Mutational analysis of a nanobody designed against ribosomal RNA small subunit methyltransferase G

The target is ribosomal RNA small subunit methyltransferase G from Pseudomonadota.

Target sequence: MGENLNLSKSEKALLKKGVIALGLSHSNEEIEQQSKYLELLLEANKNINLTGITQPKEAVIKHTLDSLSASKAIEGSKIIDIGSGGGTPGIPLAIANPDKHFYLIDSVLKKTNFLDEATKALGLKNTTVICQRGERINNISADTVVSRAFGSLNYLIDASKKMVTKNGLFLAMKGKIKHEEINELMKDFSVLQIQEIKVPYLEATRHFVFIKRK

Starting nanobody, numbered sequentially along the chain: QLQLQESGPGLVKPSETLSLTCTVSGGSISTDYTNWGWIRQPPGKGLEWIGHILFGEYTNYNPSLENRVTISVDTSKNQFSLKLSSVTAADTAVYYCARLGWSPKRGFYIDYRGQGTLVTVSS

Folding the sequences together gives this model.
């Protein structure tokens, strides 16, 4: 069952409008997949504590639209979502980008069990779920690693650098950015750009931090 | 609206420090997340990136120049500056200050640029 947490017609309309405001297009099937993902997330959250957000409207904005804001920033065909947790940004991005392959990586078994169940229920053919610490994975070569709420920039780099190509992109999705985080960045890496991002219907400030190996 | 203007001496003696200032008008250096930088064009050659400063204090320098270059910001004057020490004739060039953009598709690109100022290194 899932009827307790189903998105209302107005919440689906908000999702549709937000996708358009991001400059993206979704088929009716893709809109239903995004909606179903949120319903699965909120239901599992009753038992697994995947998110502090419990209201469907807030989840549309802060999970789905927030995740989709990275859709035009990811590069290449192989994408890592490191510390994927409940699947943001990776699952919304995988729905929006069927021609790219997404590795959903988290070290916590309960979280990757949810990711497996959600991706199967959504019928996604372009995802691989991995329950492992990123620094221990040595057989993936991705073009972009993306993260949301994954700690410091250096932690992101340490957890993922072995899995990213020489010219690959590290994309950190941040609320606020502290000077110390950038000043402490490992010497072999540089911040190329910090971009302020407007997420539809979200008043809070968001930023993308673009990092590459020197 | 955004305007960048280079200023500083046009003649510098060998072994001395080249010092240039970029005054920014129509925008604010201290409140945005953009890259503010210096590029130069030696006579008969292409553009050479010198370095830039991001977020008011995070500097990146061309490795070939990094031991001689300092880029800094004066937020009270809305200016950023270049110091290049121990100059030789090879440092003769037109120097430009710039706002640099970056995107995954384009890489670094010049968003806005000043008119440039010729600096000649000569005894």
């Amino acid at each position: 069952m899932g009827e307790n947490l189903n998105l209302s017609k107005s919440e689906k309309a908000l999702l549709k409008k937000g996708v358009i405001a991001l400059g993206l297009s979704h088929s009716n099937e893709e809109i239903e997949q995004q909606s179903k993902y949120l319903e699965l997330l909120l239901e599992a959250n009753k038992n697994i504590n995947l998110t502090g957000i419990t209201q469907p409207k807030e989840a549309v904005i802060k999970h789905t639209l927030d995740s989709l804001s990275a859709s035009k920033a990811i590069e290449g065909s192989k994408i890592i979502d490191i510390g994927s947790g409940g699947g943001t940004p990776g699952i919304p991005l995988a729905i929006a980008n069927p021609d790219k392959h997404f590795y959903l990586i988290d070290s916590v078994l309960k979280k990757t069990n949810f990711l497996d169940e959600a991706t199967k229920a959504l019928g996604l053919k372009n995802t691989t779920v991995i329950c492992q610490r990123g620094e221990r994975i040595n057989n993936i070569s991705a073009d972009t690693v993306v993260s949301r709420a994954f700690g410091s920039l250096n932690y992101l780099i340490d957890a993922s650098k072995k899995m990213v190509t020489k010219n690959g992109l590290f994309l950190a999705m941040k609320g606020k950015i502290k000077h110390e985080e950038i000043n402490e960045l490992m010497k072999d890496f540089s911040v190329l750009q910090i971009q302020e991002i407007k997420v539809p219907y979200l008043e809070a400030t968001r930023h993308f931090v673009f990092i590459k190996r020197k | 609206q955004l305007q960048l203007q280079e200023s500083g001496p046009g003649l510098v003696k060998p072994s001395e420090t080249l010092s240039l200032t970029c005054t920014v008008s129509g925008g604010s250096i201290s409140t945005d997340y953009t890259n503010w930088g210096w590029i130069r064009q030696p006579p008969g050659k292409g553009l050479e990136w010198i370095g830039h400063i991001l977020f008011g204090e995070y500097t990146n320098y061309n490795p070939s120049l990094e031991n001689r270059v300092t880029i800094s910001v004066d937020t009270s004057k809305n200016q950023f500056s270049l110091k290049l020490s121990s100059v030789t004739a090879a440092d003769t060039a037109v120097y430009y200050c710039a706002r640099l953009g970056w995107s995954p598709k384009r890489g670094f690109y010049i968003d806005y640029r000043g008119q440039g100022t010729l600096v000649t290194v000569s005894s």

All structures and binding outcomes described here are computed predictions, and none comes from an experiment.

1. If the binder is given aspartate in place of Leu54 and methionine in place of Phe108, it is predicted to bind far less strongly. Leu54, in CDR2, rests against target strand residues Val191 and Ile194, while Phe108, in CDR3, meets target Leu192. The variant cannot be placed reliably on the target. A carboxylate facing hydrophobic side chains is a plausible cause, although the effects of the two mutations cannot be separated. The starting nanobody remains the incumbent, the best design so far.

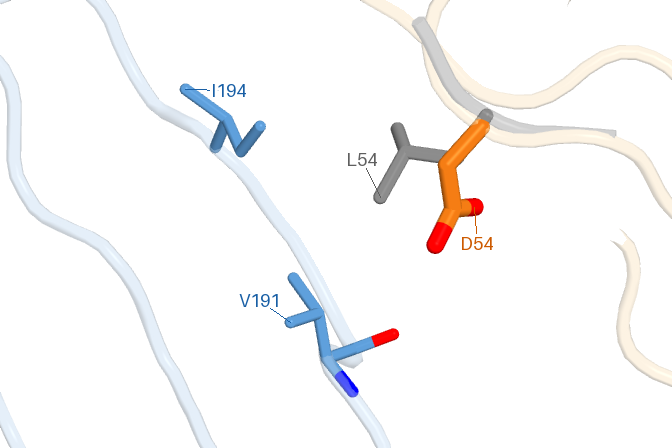
Aspartate (orange) in place of binder Leu54 (gray) is overlaid on the earlier pose, with target Val191 and Ile194 in blue. Here and below, any dashes link polar atoms that lie close in one sampled model; the description keeps to bonds found in a majority of the models.

2. With tyrosine in place of Gly101, in CDR3, predicted binding improves. The glycine has no persistent contact with the target, and the tyrosine only grazes target Gln193. Elsewhere, the backbone of binder Tyr33 gains a hydrogen bond to Gln193 and binder Trp102 reaches target Leu169, while binder Leu54 loses touch with target Val191. The benefit may therefore be indirect, perhaps because replacing a flexible glycine steadies the loop. This design becomes the incumbent.

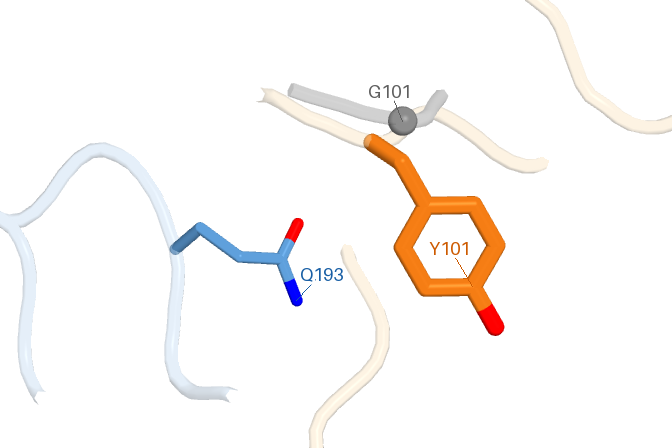
Tyrosine in place of binder Gly101 is shown with target Gln193.

3. In silico, serine in place of Tyr33 together with valine in place of Leu54 should raise affinity. Tyr33, in CDR1, lies against target Ile194 and His207. Serine gives up those contacts, keeps the backbone hydrogen bond to target Gln193 and adds a hydrogen bond to the backbone of target Glu196. Valine retains the leucine's contact with Ile194 and also meets Gln193. Shorter side chains may let the binder fit this strand more closely, but neither mutation can be credited alone. Both are carried forward.

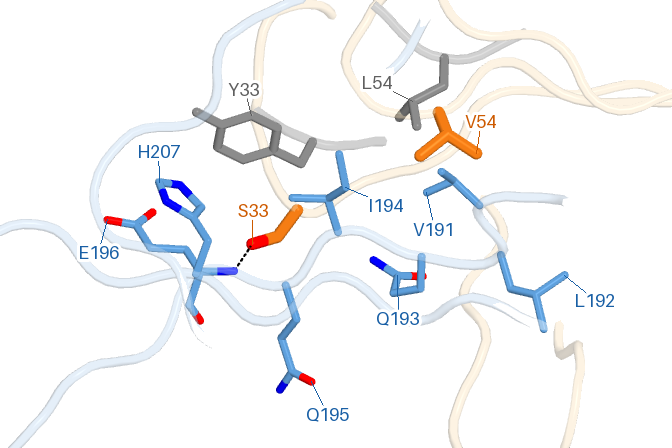
Serine in place of binder Tyr33 and valine in place of Leu54 are shown with target residues Val191 to Glu196 and His207.

4. The variant with histidine in place of Pro104 suffers a large loss of predicted affinity. This CDR3 proline nestles among target Ala73, Glu75 and Phe210. Histidine stays against Glu75 and forms a hydrogen bond with it, but no longer reaches the alanine or the phenylalanine. The new polar bond apparently cannot repay the loss of a compact nonpolar fit, and the loop may also miss the rigidity of proline. The mutation is discarded.

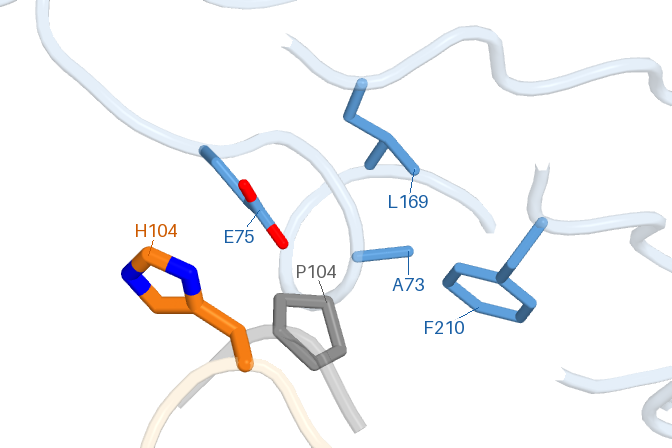
Histidine in place of binder Pro104 appears with target Ala73, Glu75, Leu169 and Phe210.

5. In terms of modelled binding, alanine in place of Trp102 is a long step backward from the incumbent. The CDR3 tryptophan spans target Leu169, Leu192, Gln193, Phe210 and Lys212, all on strands, and its backbone forms a hydrogen bond with Gln193. With alanine, no dependable arrangement of the complex emerges. A methyl group could cover little of the surface occupied by the indole ring, which suggests that the tryptophan serves as an anchor. Trp102 is retained.

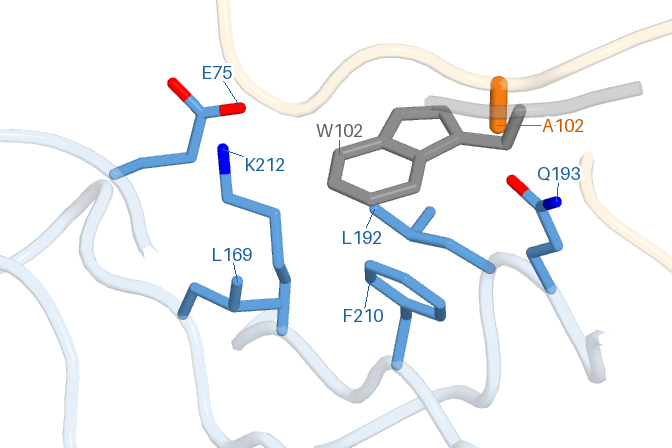
Alanine in place of binder Trp102 is shown among target Leu169, Leu192, Gln193, Phe210 and Lys212.

6. The variant with phenylalanine in place of Tyr58 and methionine in place of Trp102 is expected to show much weaker binding than the incumbent. Tyr58, in CDR2, contacts target Ile182 and Val191, while Trp102 covers the patch around target Leu192 and Phe210. The variant's position on the target is uncertain. Phenylalanine removes a hydroxyl, and methionine exchanges a broad, rigid ring for a flexible chain. The alanine result casts suspicion on position 102, but a cost at position 58 cannot be excluded. Neither mutation is kept.

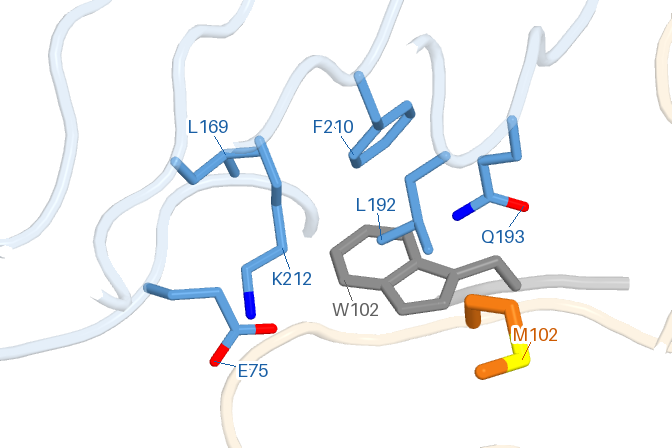
Methionine in place of binder Trp102 is drawn with target Leu169, Leu192, Gln193, Phe210 and Lys212.

7. If the binder carries valine in place of His52, it is predicted to bind less strongly. This CDR2 histidine makes only glancing contact with target Leu192, and valine makes no lasting contact at all, although binder Tyr58 gains one with target Ser190. These small changes do not readily explain the decline. The histidine may help to support the shape of the loop, and it stays in the incumbent.

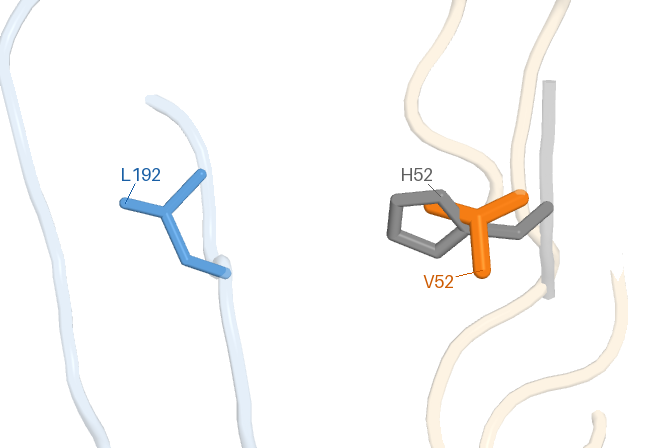
Valine in place of binder His52 is shown with target Leu192.

8. With serine in place of Trp102, computed binding deteriorates sharply. Whereas tryptophan bridges the target strands bearing Leu169, Leu192 and Phe210, the serine variant finds no well-defined position. A small polar side chain offers little to this largely hydrophobic patch. As with alanine, the likely problem is the missing ring surface, for which a hydroxyl is no substitute. The incumbent is unchanged.

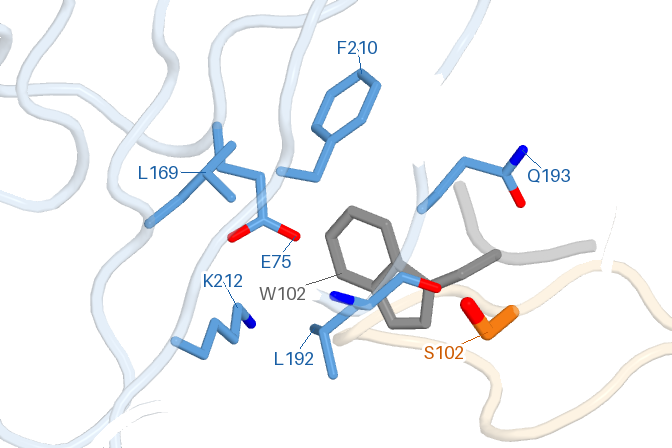
Serine in place of binder Trp102 is overlaid on the earlier pose, with target Leu169, Leu192, Gln193 and Phe210.

9. In silico, tyrosine in place of Asp32 should leave affinity about the same. The CDR1 aspartate sits near target Glu196, bringing two negative charges together. Tyrosine removes that pairing and leans against target His207. Both changes look favorable, so the contacts do not account for the neutral outcome, though solvent may already screen much of the repulsion. The incumbent keeps Asp32.

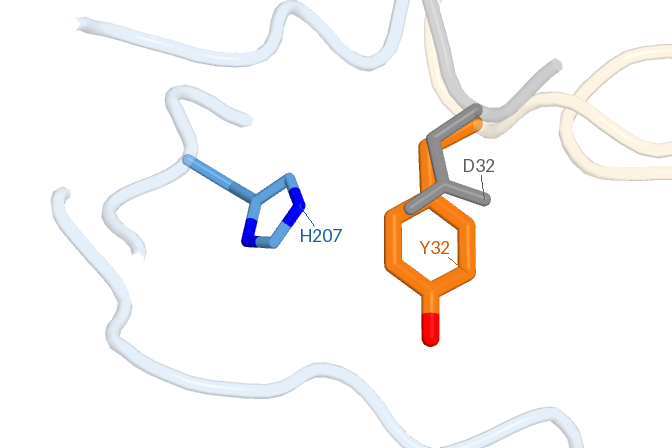
Tyrosine in place of binder Asp32 appears with target His207.

10. The variant with lysine in place of Val54 loses much of its predicted affinity. Valine fits against target Gln193 and Ile194, whereas the lysine variant yields no trustworthy model of the complex. Lysine is longer and charged, so it probably either crowds the strand or pays to shed water from its amino group. This agrees with the earlier aspartate design, here without a second mutation to cloud the result. Val54 stays.

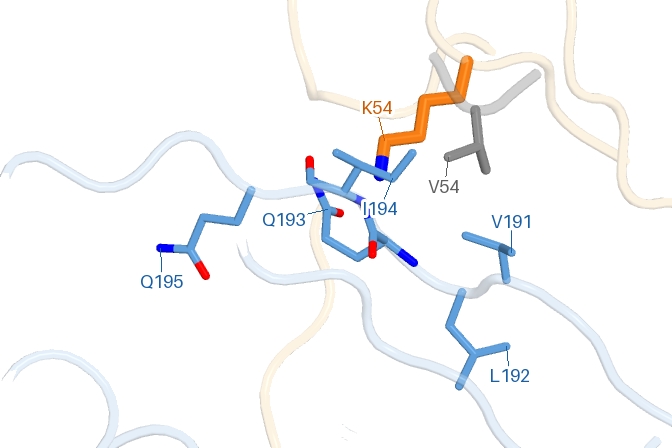
Lysine in place of binder Val54 is overlaid on the earlier pose, beside target residues Val191 to Gln195.

11. In terms of predicted binding, tryptophan in place of Val54 combined with asparagine in place of Trp102 is a major retreat from the incumbent. Valine's contact with target Ile194 and the original tryptophan's hold around target Phe210 give way to a complex too uncertain to interpret. The mutations put bulk where a compact residue fits and a small amide where a broad ring fits. Either could be responsible, and both are dropped.

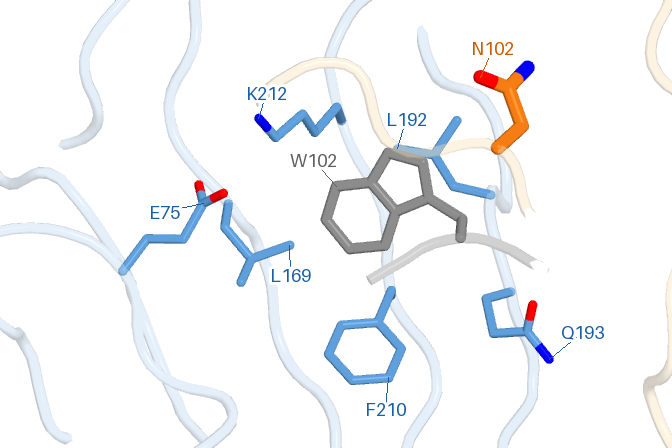
Asparagine in place of binder Trp102 is overlaid on the earlier pose, with target Leu169, Leu192, Gln193 and Phe210.

12. The variant with methionine in place of Asn60 is expected to show weaker binding than the incumbent. Asn60, in CDR2, forms a hydrogen bond with the backbone of target Val191. Methionine lies against target Ser190 and Leu192 instead, but has no amide with which to keep that bond. The inference is that a polar partner for the strand's backbone is worth more here than added nonpolar contact. Asn60 is retained.

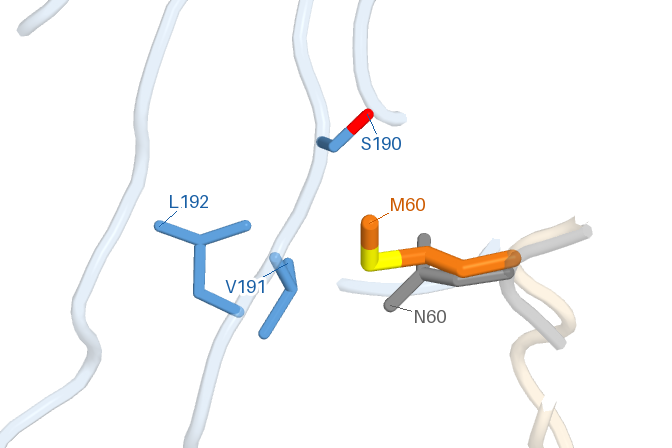
Methionine in place of binder Asn60 is shown with target Ser190, Val191 and Leu192.

13. If the binder has histidine in place of Trp102, it is predicted to bind far less strongly. The tryptophan's reach across target Leu169, Leu192, Gln193, Phe210 and Lys212 again gives way to an unresolved placement. Histidine is aromatic, but smaller and more polar. A ring alone therefore seems insufficient, and the patch probably needs the breadth and hydrophobicity of the indole. The incumbent stands.

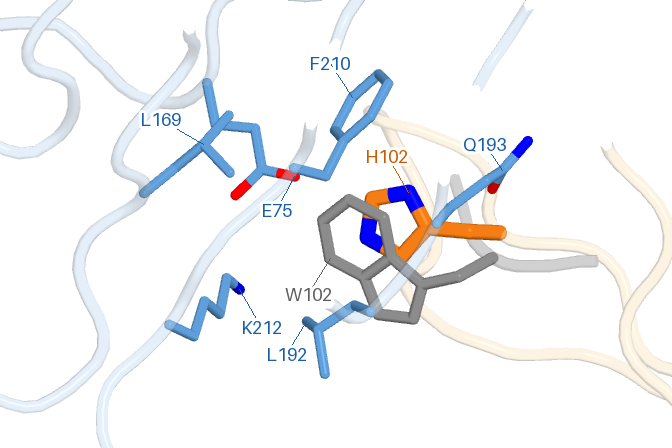
Histidine in place of binder Trp102 is drawn among target Leu169, Leu192, Gln193, Phe210 and Lys212.

14. With serine in place of Glu57, modelled binding improves. The CDR2 glutamate presses against target helix residues His179 and Asn183 and forms a hydrogen bond with the latter. Serine forms hydrogen bonds with both, without the same side-chain packing. A shorter, uncharged residue may be easier to accommodate beside this helix and cheaper to withdraw from water. The serine design becomes the incumbent.

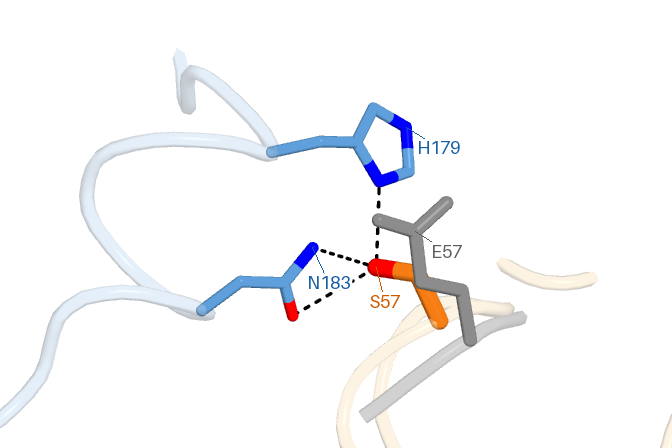
Serine in place of binder Glu57 is shown with target His179 and Asn183.

15. In silico, alanine in place of Val54 should lower affinity greatly. Valine's contacts with target Gln193 and Ile194 disappear, and alanine maintains none of its own. Hydrogen bonds from binder Asp32 to target His207 and from binder Ser57 to target His179 are also lost, while Asp32 is no longer near the like charge of target Glu196. Alanine appears too short to fill the site, and the gap may loosen the neighboring loops. The mutation is not adopted.

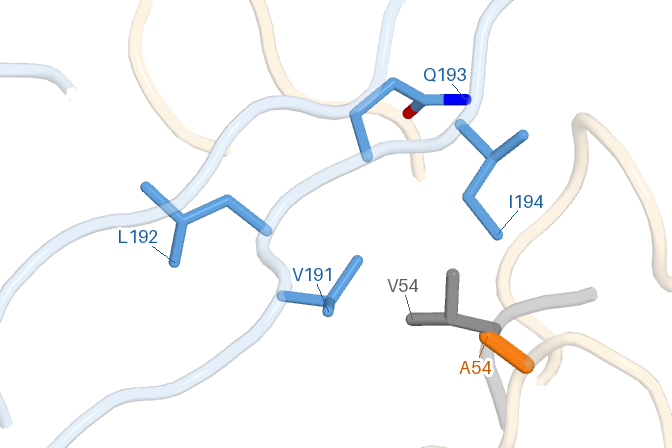
Alanine in place of binder Val54 appears with target residues Val191 to Ile194.

16. The variant with threonine in place of Tyr58 is predicted to lose affinity. In the incumbent, tyrosine touches target Ile182, Leu185, Ser190 and Val191 and forms hydrogen bonds with the target backbone at Phe189 and Val191. Threonine keeps only the Ile182 contact. Binder Ser57 now also meets Ile182, binder Asn60 bonds to Ser190, and the charge pairing of binder Asp32 with target Glu196 is relieved, but these changes do not compensate. Threonine probably lacks the reach to link helix and strand. Tyr58 stays.

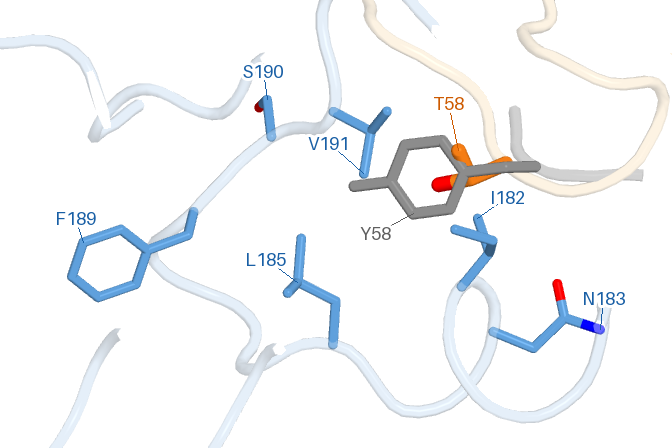
Threonine in place of binder Tyr58 is shown with target Ile182, Leu185, Phe189, Ser190 and Val191.

17. In terms of computed binding, glycine in place of Ser57 is an improvement over the incumbent. Serine's hydrogen bonds to target His179 and Asn183 give way to slight contact, but the backbone of binder Gly56 now bonds to His179. Binder Val54 gains contact with target Val191, as does binder Asp32 with target His207. Meanwhile, binder Phe55 leaves target Ile177 and His179, and binder Tyr58 loses its bond to the Val191 backbone. The trend from glutamate through serine to glycine suggests that less bulk lets CDR2 settle more favorably. Glycine is carried forward.

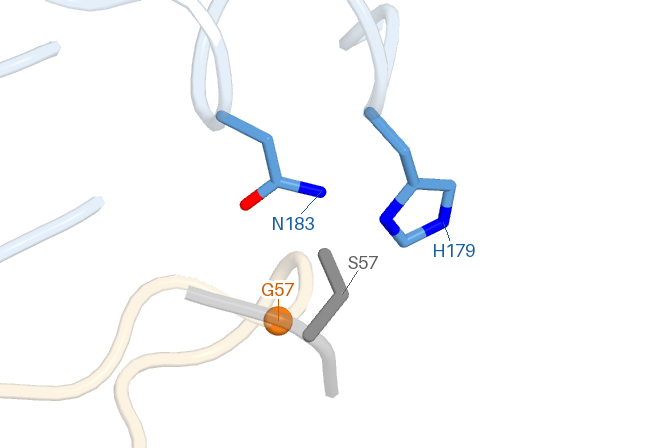
Glycine in place of binder Ser57 is drawn with target His179 and Asn183.

18. The variant with valine in place of Tyr58 and isoleucine in place of Phe108 is expected to show far weaker binding than the incumbent. Valine keeps target Ile182 but loses Leu185, Ser190, Val191 and the bond to the Phe189 backbone. Isoleucine fails to hold the phenylalanine's contact with target Leu192. Binder Phe55 regains target Ile177 and His179, and binder Asn60 bonds to target Ser190, but binder Asp32, Ser33 and Val54 no longer rest against target Glu196, Gln195 and Gln193, respectively. The loss of either aromatic ring could contribute, and neither mutation is kept.

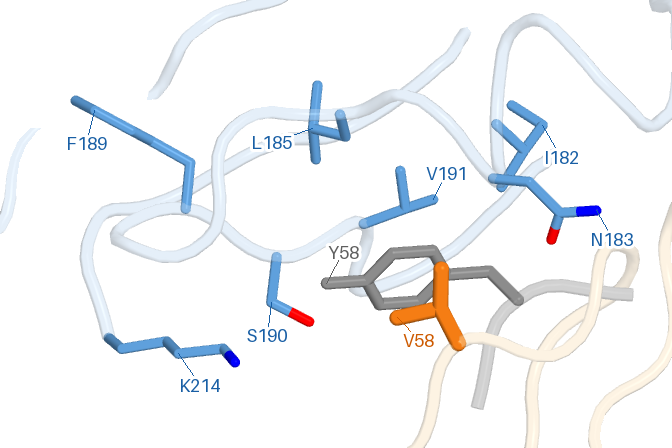
Valine in place of binder Tyr58 appears with target Ile182, Leu185, Phe189, Ser190 and Val191.

The best design overall is design 17, which is predicted to bind far more strongly than the starting nanobody and has a confidently modelled interface. It carries serine in place of Tyr33, valine in place of Leu54, glycine in place of Glu57 and tyrosine in place of Gly101.

Final sequence: QLQLQESGPGLVKPSETLSLTCTVSGGSISTDSTNWGWIRQPPGKGLEWIGHIVFGGYTNYNPSLENRVTISVDTSKNQFSLKLSSVTAADTAVYYCARLYWSPKRGFYIDYRGQGTLVTVSS

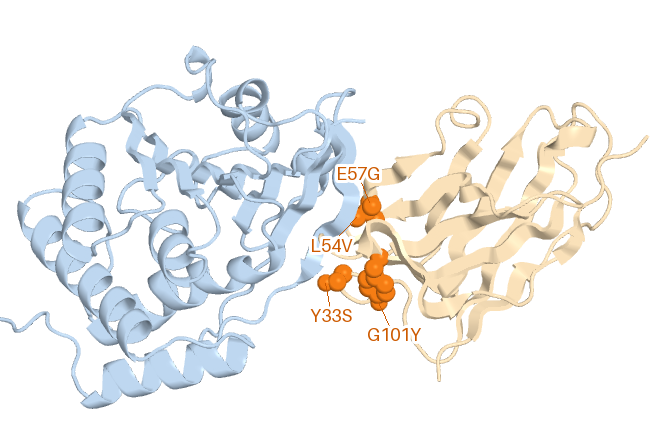
The final complex is shown with the target in pale blue, the binder in pale orange and the side chains that differ from the start as orange spheres.

The predictions favor a binder that follows the target strand from Phe189 to Glu196, combining hydrophobic contact with hydrogen bonds. In CDR3, they favor tryptophan at position 102, covering target Leu169, Leu192 and Phe210, and a compact proline at 104, against target Ala73 and Phe210. Tyrosine is preferred to glycine at 101 despite little direct contact. Binder Phe108 adds contact with target Leu192, although its contribution is never isolated.

In CDR2, the preference is for a medium-sized hydrophobic residue such as valine at 54, minimal bulk at 57, a tyrosine at 58 that reaches from helix to strand, and an asparagine at 60 that bonds to the target backbone. In CDR1, Ser33 and Asn35 supply further hydrogen bonds along the strand, while position 32 accepts either aspartate or tyrosine.

The predictions argue against any smaller replacement for binder Trp102, against charge or too short a side chain at 54, and against shortening Tyr58. They also disfavor trading the nonpolar fit of Pro104 for a hydrogen bond, trading the hydrogen bond of Asn60 for nonpolar contact, and treating His52 as dispensable merely because it makes so little contact with the target.